# Fitting a nanobody to an HPF/RaiA family protein

The surface this nanobody covers spans a helix and neighbouring strands of its target, an HPF/RaiA family ribosome-associated protein from Oceanospirillaceae. All structures and binding outcomes here are computed, not measured.

Target sequence: MITSTLFRHGLKPGAARDQIDHRLQRLERAAPRVTRVDIVVDQVAHQGQANKLYQCHISLRAAGRKTFDIYTNNGSISTAVADAFDQMFDLIRFRGLGAGQAGLAD

Starting nanobody: EVQLVESGGGVVQPGGSLRLSCAASGFTFSLYTMYWYRQAAGIERELIAVISSDGDTEYVDSVKGRFTISRDNSENTMYLQMNSLRAEDTGLYYCAKQGSLPPYRPVSGSESGNVWGQGTLVTVSS

Predicted complex (target, then binder):
Amino acid sequence: MITSTLFRHGLKPGAARDQIDHRLQRLERAAPRVTRVDIVVDQVAHQGQANKLYQCHISLRAAGRKTFDIYTNNGSISTAVADAFDQMFDLIRFRGLGAGQAGLAD
Amino acid sequence: EVQLVESGGGVVQPGGSLRLSCAASGFTFSLYTMYWYRQAAGIERELIAVISSDGDTEYVDSVKGRFTISRDNSENTMYLQMNSLRAEDTGLYYCAKQGSLPPYRPVSGSESGNVWGQGTLVTVSS
């Protein structure tokens, strides 16, 4: 499985890097048909920057399937990442990409 | 405020049919992928059907050929037609709205991750 993780706009990863790395390791064991996962964390800018909003984008490729994209927004990077991975695991189970039920319970 | 309200659940015998509705408000319904989930007691939620903004549909294998997801964008409503119901279909059924659109459109409120309805109970009992 090929992975990439990018924090745009000079964002510091903080704990989110470790969260992503752990979930990707579990994904690699649990979903062998997934061939590529690209993760981009970005700050969504408003005119007038009173409140910051972060977006997590997961792009997932699997053998014989179209690429699918997940977008989540939150005021916390960690929450945007967690929500995006939860949706990704829902879709992995839905499309039968898991090796079995045991590896995706987290 | 984004709101999703499910209806149409009930008690039905095996082999029976039900039609669930998900009424949506507070967002531009036609722009979003919509989901049906179900949850039986003591089990994690299961995504069972997906309908894209363009009307493309996908189903989990256990319901394929028995359930049909559809949408009416003029009524801001999504449907799940459930046929040939089985005891294992018993559970709380709820709809979810796709999370945020791509970054050119900043959003507020419950736009991080899916927004959930409260659910409608389906009981298939012999």

Numbering is sequential along each chain and follows no antibody scheme. Each round makes swaps in the incumbent, the best nanobody so far, whose binding loops are CDR1, CDR2 and CDR3.

## Round 1

What do p.Ser100Gly and p.Asn114Leu do in CDR3?

Prediction: Modelled affinity increases, and both swaps carry forward. Position 100 trades a hydrogen bond with target Asn73 for a backbone-to-backbone bond with target Tyr71, perhaps helped by glycine's flexibility. Leu114 loses asparagine's hydrogen bond to target Gln87 but still rests against it.

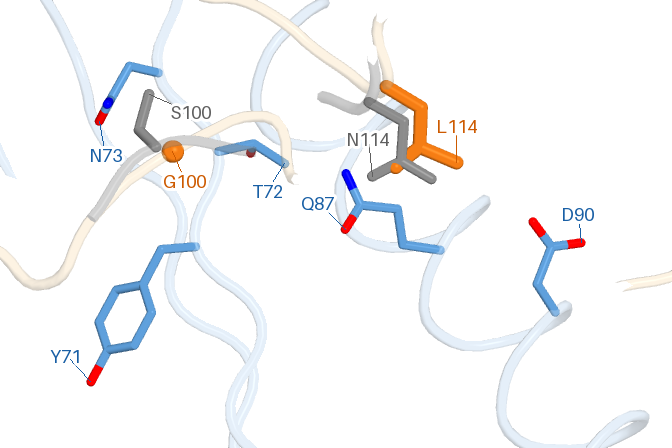
The swaps p.Ser100Gly and p.Asn114Leu, with old side chains gray, new ones orange, and target Tyr71, Asn73 and Gln87 blue. In every panel, a dashed line is a polar contact in that particular model; some don't hold up in repeat predictions, and the text doesn't count them.

## Round 2

How does CDR3 respond to p.Gly99Pro, p.Ser112Leu, p.Gly113Phe and p.Leu114Val?

Prediction: The set is expected to impair binding severely, so the incumbent stays. No reliable pose emerges. Ser112 and Gly113 had made backbone hydrogen bonds to target Asn73 and Asp83, respectively, and replacing two glycines may prevent the loop shape those bonds need.

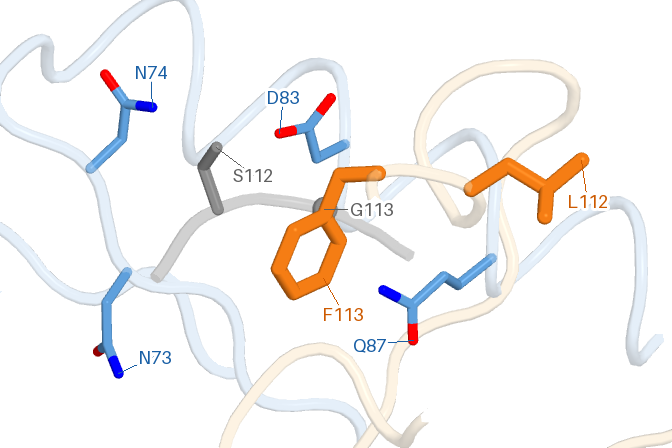
The swaps p.Ser112Leu and p.Gly113Phe, laid onto the earlier pose near target Asn73 and Asp83.

## Round 3

What follows from p.Leu101Pro and p.Pro102Trp in CDR3?

Prediction: The pair stabilizes the modelled complex and joins the incumbent. Pro101 takes over from Pro102 against target Tyr71, whose aromatic face suits a proline ring, while Trp102 only grazes target Gln55. Binder Gln98 gains a hydrogen bond to target Asp69, although Gly100 loses its bond to target Tyr71.

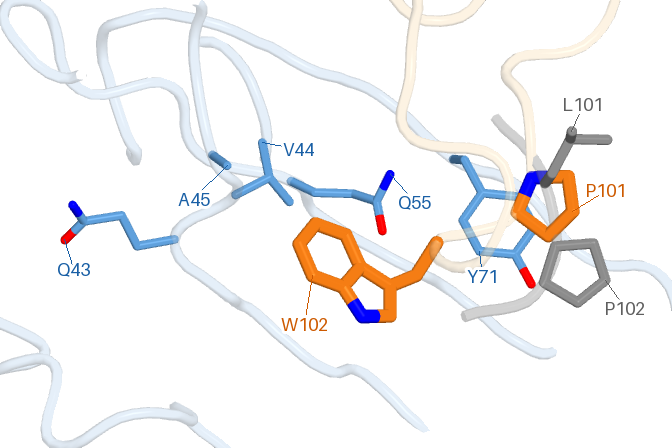
The swaps p.Leu101Pro and p.Pro102Trp near target Gln55 and Tyr71, with the old binder laid onto the new pose.

## Round 4

What if p.Tyr59Val in CDR2 accompanies p.Gly99Asp, p.Arg105Thr and p.Ser110Asp in CDR3?

Prediction: By the model, this variant is far less likely to bind, and it is dropped without a dependable pose. The original residues made little or no target contact, so lost contacts do not explain the result.

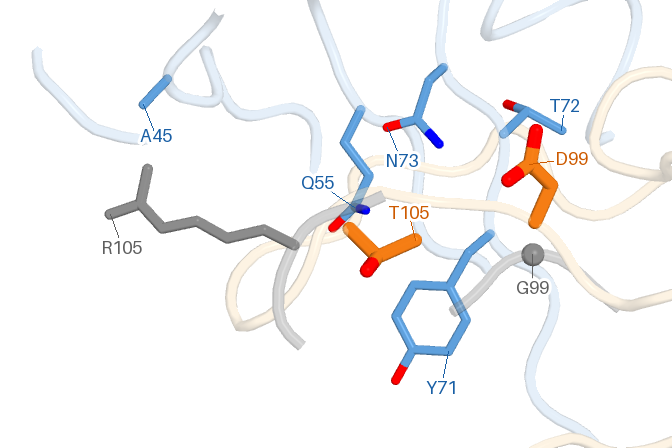
The swaps p.Arg105Thr and p.Gly99Asp, laid onto the earlier pose near target Gln55 and Tyr71.

## Round 5

How do the CDR3 swaps p.Gln98Tyr and p.Trp102Pro fare?

Prediction: Computed affinity decreases sharply, and the incumbent holds. Gln98 had bonded to the backbone of target Asp69, while Trp102 brushed target Gln55. A bulky tyrosine or a stiffer loop could be responsible, but the new pose is too uncertain to tell.

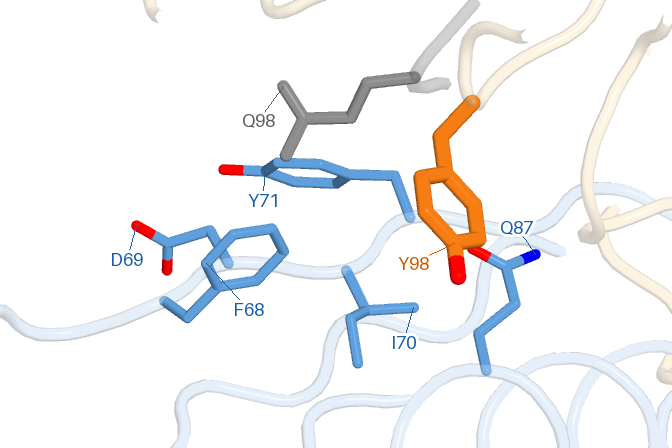
The swap p.Gln98Tyr, laid onto the earlier pose near target Asp69.

## Round 6

What comes of p.Tyr35Trp in CDR1 with p.Pro106Thr, p.Glu111Tyr and p.Leu114Thr in CDR3?

Prediction: Modelled binding improves, and all four swaps are kept. Thr114 lies against target Gln87 as leucine did, but this small polar residue adds hydrogen bonds to Gln87 and the target's Tyr71 backbone. Position 111 trades a bond to target Asn74 for packing and a hydrogen bond at target Asn73. Position 35 moves from target Phe68 to Gln87, and 106 still has no steady contact. No swap can be credited alone.

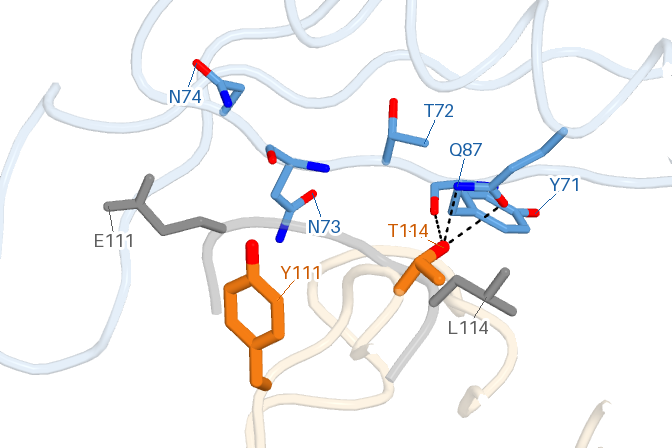
The swaps p.Leu114Thr and p.Glu111Tyr beside target Tyr71, Asn73 and Gln87.

## Round 7

What happens with p.Tyr59Leu in CDR2 and p.Gly100Tyr in CDR3?

Prediction: Computed affinity is about the same, so the incumbent remains. Position 59 still skims target Phe94. Position 100 bonds to target Gln55 through its backbone either way, which may explain the tolerance for tyrosine.

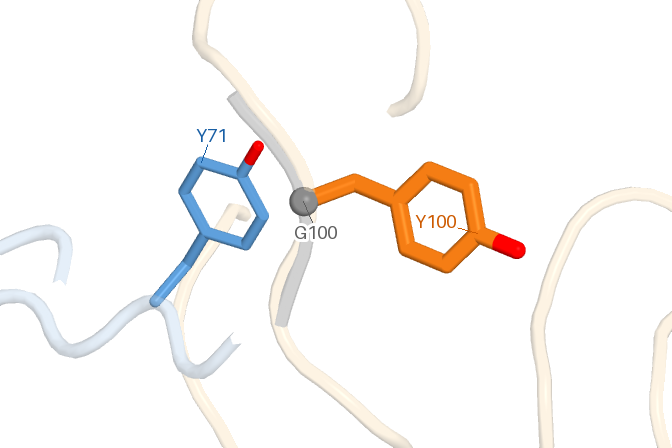
The swap p.Gly100Tyr beside target Tyr71.

## Round 8

Where does p.Glu58Asp in CDR2 lead alongside p.Gln98Arg, p.Tyr111Ala and p.Thr114Leu in CDR3?

Prediction: The swaps are expected to destabilize the complex greatly and are discarded. No trustworthy pose results. Aspartate may be too short for Glu58's salt bridge to target Arg95, while alanine and leucine lack the hydroxyls of Tyr111 and Thr114.

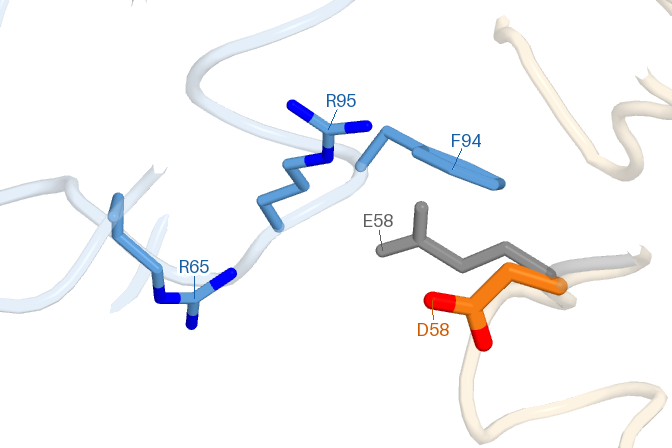
The swap p.Glu58Asp, laid onto the earlier pose near target Phe94 and Arg95.

## Round 9

What about p.Val50Glu and p.Glu58Met in CDR2, plus p.Pro101Leu and p.Trp102Asn in CDR3?

Prediction: Modelled binding is badly impaired, and nothing carries forward. Glu50 takes over Glu58's salt bridge to target Arg95, but the pose shifts. Leu101 loosens the contact with target Tyr71, and Asn102 loses tryptophan's packing against target Val44 and Ala45. Relocating the charge seems insufficient here.

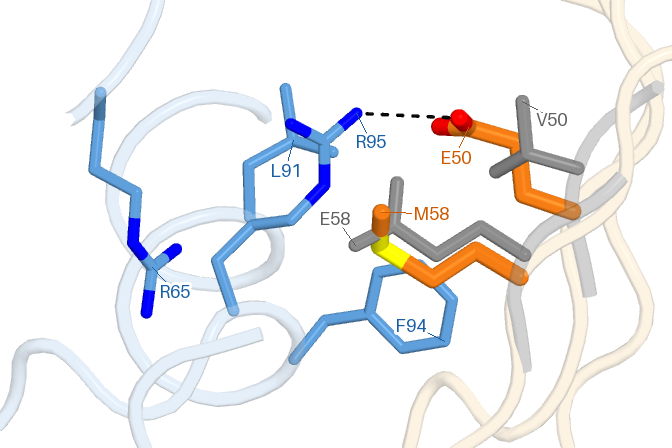
The swaps p.Glu58Met and p.Val50Glu beside target Phe94 and Arg95.

## Round 10

What does restoring two starting CDR3 residues, through p.Pro101Leu and p.Thr114Asn, do?

Prediction: Computed affinity decreases steeply, leaving the incumbent in place. In a shifted pose, Leu101 hardly reaches target Tyr71, and Asn114 loses threonine's bonds to target Tyr71 and Gln87. Polarity alone may not be enough at 114.

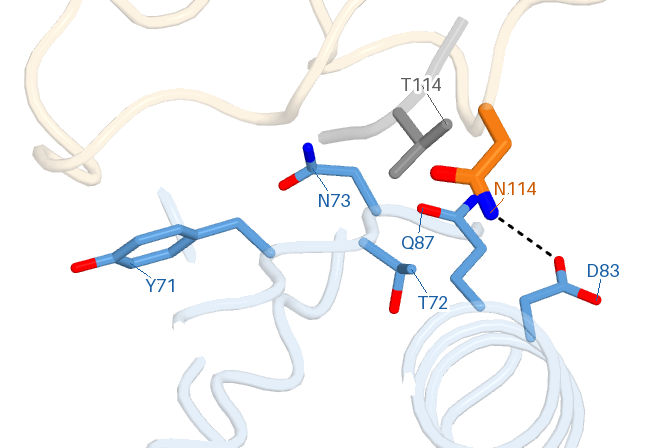
The swap p.Thr114Asn near target Tyr71 and Gln87, with the old binder laid onto the new pose.

## Round 11

How does p.Trp35Tyr in CDR1 combine with p.Gly99Ala, p.Gly100Ser and p.Pro101Leu in CDR3?

Prediction: The model finds binding much less likely, and the variant is set aside. Its placement is uncertain. Trp35 and Pro101 had rested on target Gln87 and Tyr71, respectively, and changing three consecutive residues may also reshape CDR3.

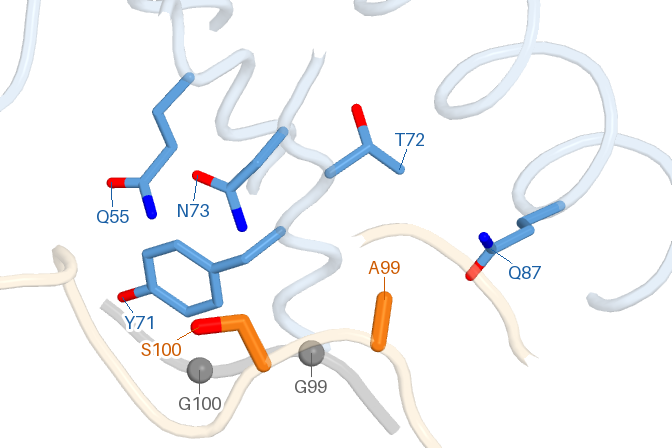
The swaps p.Gly100Ser and p.Gly99Ala near target Gln55 and Tyr71.

## Round 12

What is the effect of p.Tyr59Ile in CDR2 with p.Thr114His in CDR3?

Prediction: The modelled complex is strongly destabilized, so neither swap stays. No convincing pose forms. Histidine's ring may not fit where threonine linked target Tyr71 and Gln87, though Ile59 could also contribute.

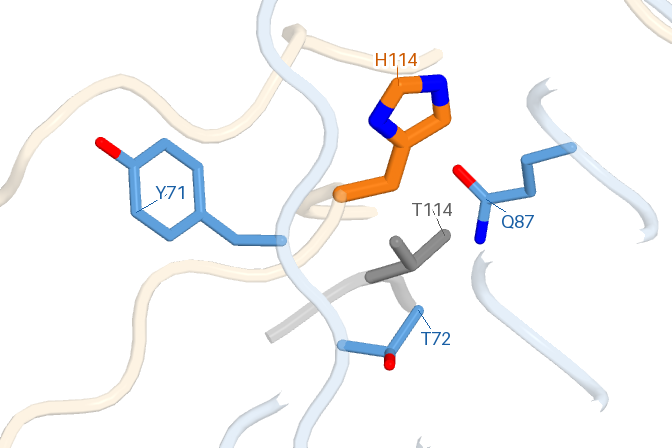
The swap p.Thr114His near target Tyr71 and Gln87.

## Round 13

How do p.Glu58Phe in CDR2 and p.Gly99Val in CDR3 play out?

Prediction: Expected affinity decreases markedly, and the incumbent stands. The nanobody sits differently, with position 58 leaving target Phe94 and Arg95 for target His46 and Gln47. Phenylalanine cannot form a salt bridge, and Val99, with no steady contact, may constrain its loop.

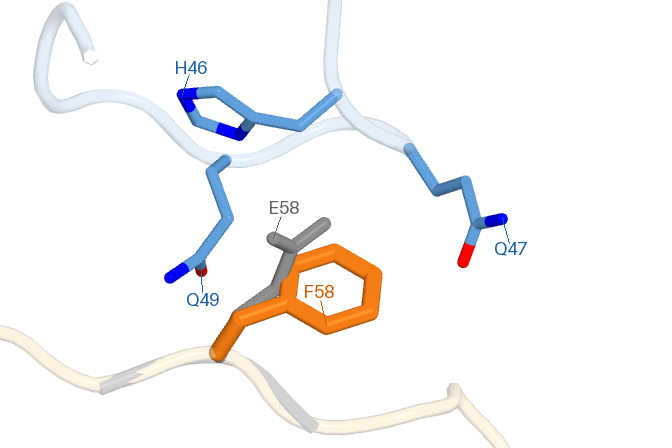
The swap p.Glu58Phe near target His46 and Gln47, with the old binder laid onto the new pose.

## Round 14

What do the aromatic swaps p.Tyr59Phe in CDR2 and p.Trp102Tyr in CDR3 bring?

Prediction: Modelled binding is essentially unchanged, and the incumbent is retained. Phe59 still grazes target Phe94. Tyr102 keeps tryptophan's contact with target Val44, though not with Ala45 or Gln55, suggesting that a smaller ring can suffice.

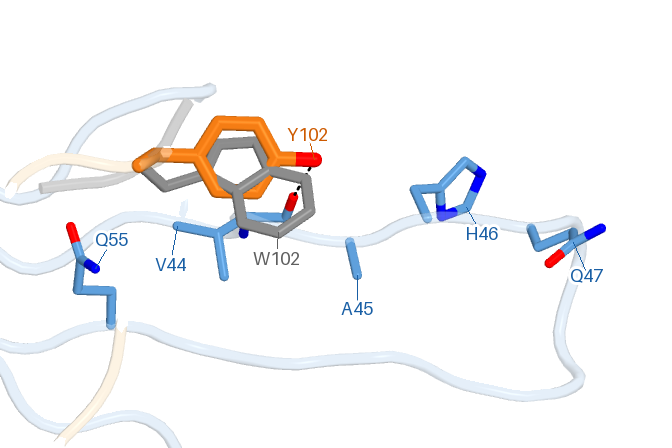
The swap p.Trp102Tyr beside target Val44, Ala45 and Gln55.

## Round 15

How does CDR2 respond to p.Glu58Lys and p.Tyr59Ile?

Prediction: The pair greatly impairs computed binding and is rejected. The pose is unresolved, but lysine would put a positive charge where glutamate paired with target Arg95, making repulsion plausible. Ile59's share is unknown.

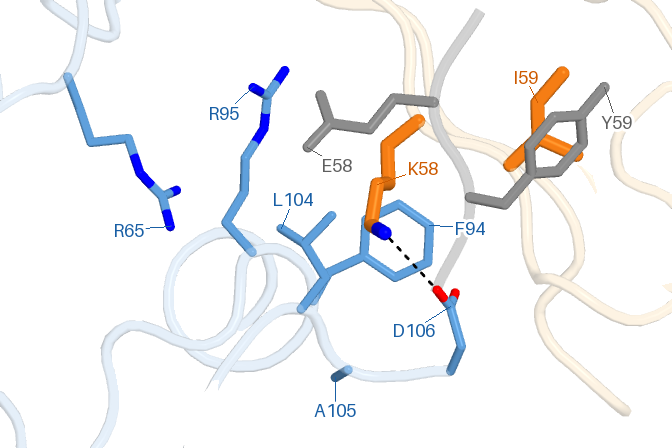
The swaps p.Glu58Lys and p.Tyr59Ile near target Arg65, Phe94 and Arg95.

## Round 16

What if p.Glu58Ile in CDR2 comes with p.Tyr111Met in CDR3?

Prediction: Binding becomes far less likely by the model, so the incumbent continues. There is no reliable pose to inspect. These nonpolar side chains cannot supply a salt bridge to target Arg95 or tyrosine's hydrogen bond to target Asn73, and either loss could matter.

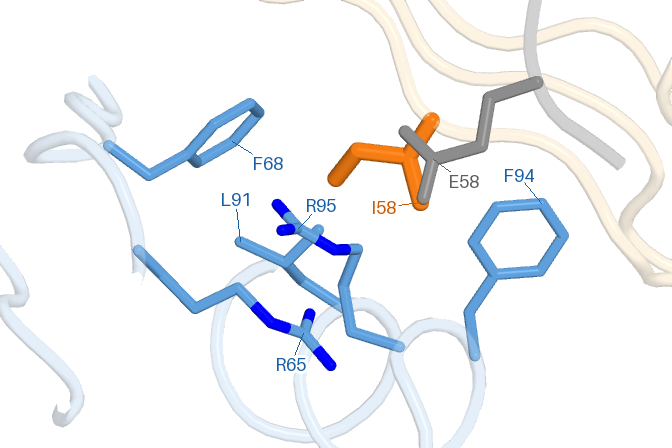
The swap p.Glu58Ile near target Phe94 and Arg95.

## Round 17

What results from p.Glu58Tyr in CDR2 with p.Gly100Arg, p.Ser110Asp and p.Ser112Ala in CDR3?

Prediction: A large decrease in computed affinity rules the set out. The pose shifts, and Tyr58 keeps contact with target Phe94 but forfeits the salt bridge. Ala112 loses serine's hydrogen bond to target Asn73. Arg100 retains its backbone bond and position 110 stays unengaged, so the lost polar links are plausible causes.

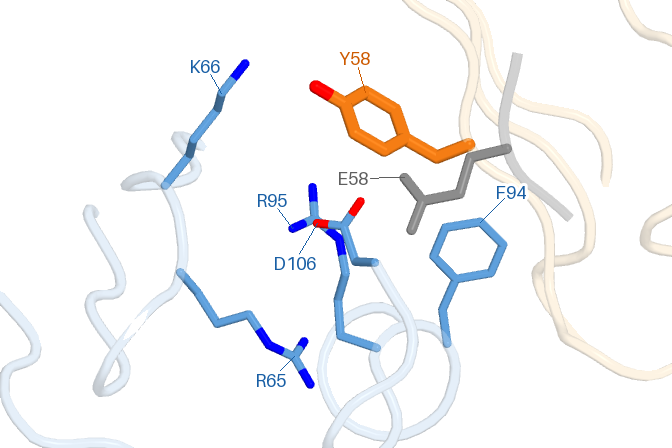
The swap p.Glu58Tyr beside target Phe94 and Arg95.

## Round 18

How do p.Tyr59Pro in CDR2 and p.Gly100Val in CDR3 fare?

Prediction: They substantially destabilize the modelled complex and are not kept. Both positions retain their contacts, yet binder Glu44 loses its salt bridge to target Arg93. Proline or branched valine may strain the backbone, but local contacts do not explain the drop.

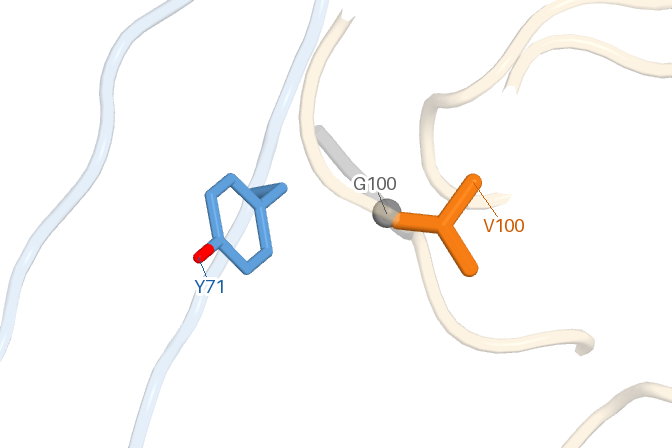
The swap p.Gly100Val beside target Tyr71.

## What this target wants from a binder

The overall best is the round 6 design, which also carries swaps from rounds 1 and 3. Its predicted binding is far better than the start's, with moderate confidence in the interface.

Final nanobody: EVQLVESGGGVVQPGGSLRLSCAASGFTFSLYTMWWYRQAAGIERELIAVISSDGDTEYVDSVKGRFTISRDNSENTMYLQMNSLRAEDTGLYYCAKQGGPWPYRTVSGSYSGTVWGQGTLVTVSS

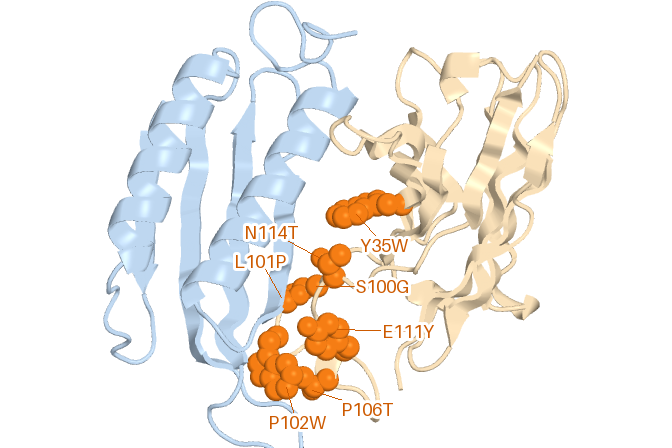
The whole final complex, with the target pale blue, the binder pale orange and side chains that differ from the start as orange spheres.

Along the target's helix, the predictions favor hydrophobic packing flanked by complementary charges. Binder Leu47, Val50 and Val60 gather around target Phe94. Binder Tyr37 and Arg45 engage target Asp90, while binder Glu44 and Glu58 pair with target Arg93 and Arg95, respectively. Binder Trp35 and Trp116 lie against target Gln87. Of these binder positions, only 35, 50 and 58 are varied, so the case for the others rests on modelled contacts.

Along the strands, the predictions favor proline at binder position 101 against target Tyr71, an aromatic ring at 102 against target Val44, and hydroxyl-bearing Tyr111 and Ser112 at target Asn73. Small, polar Thr114 on the binder bridges strand and helix.

The predictions argue against replacing binder Glu58, Gly99, Pro101 or Thr114. Every variant that does so fares far worse, although always with other swaps present. Binder positions 59 and 100 look selectively tolerant: leucine or phenylalanine at 59 and tyrosine at 100 appear in neutral variants, whereas Pro59 with Val100 is a pairing to avoid.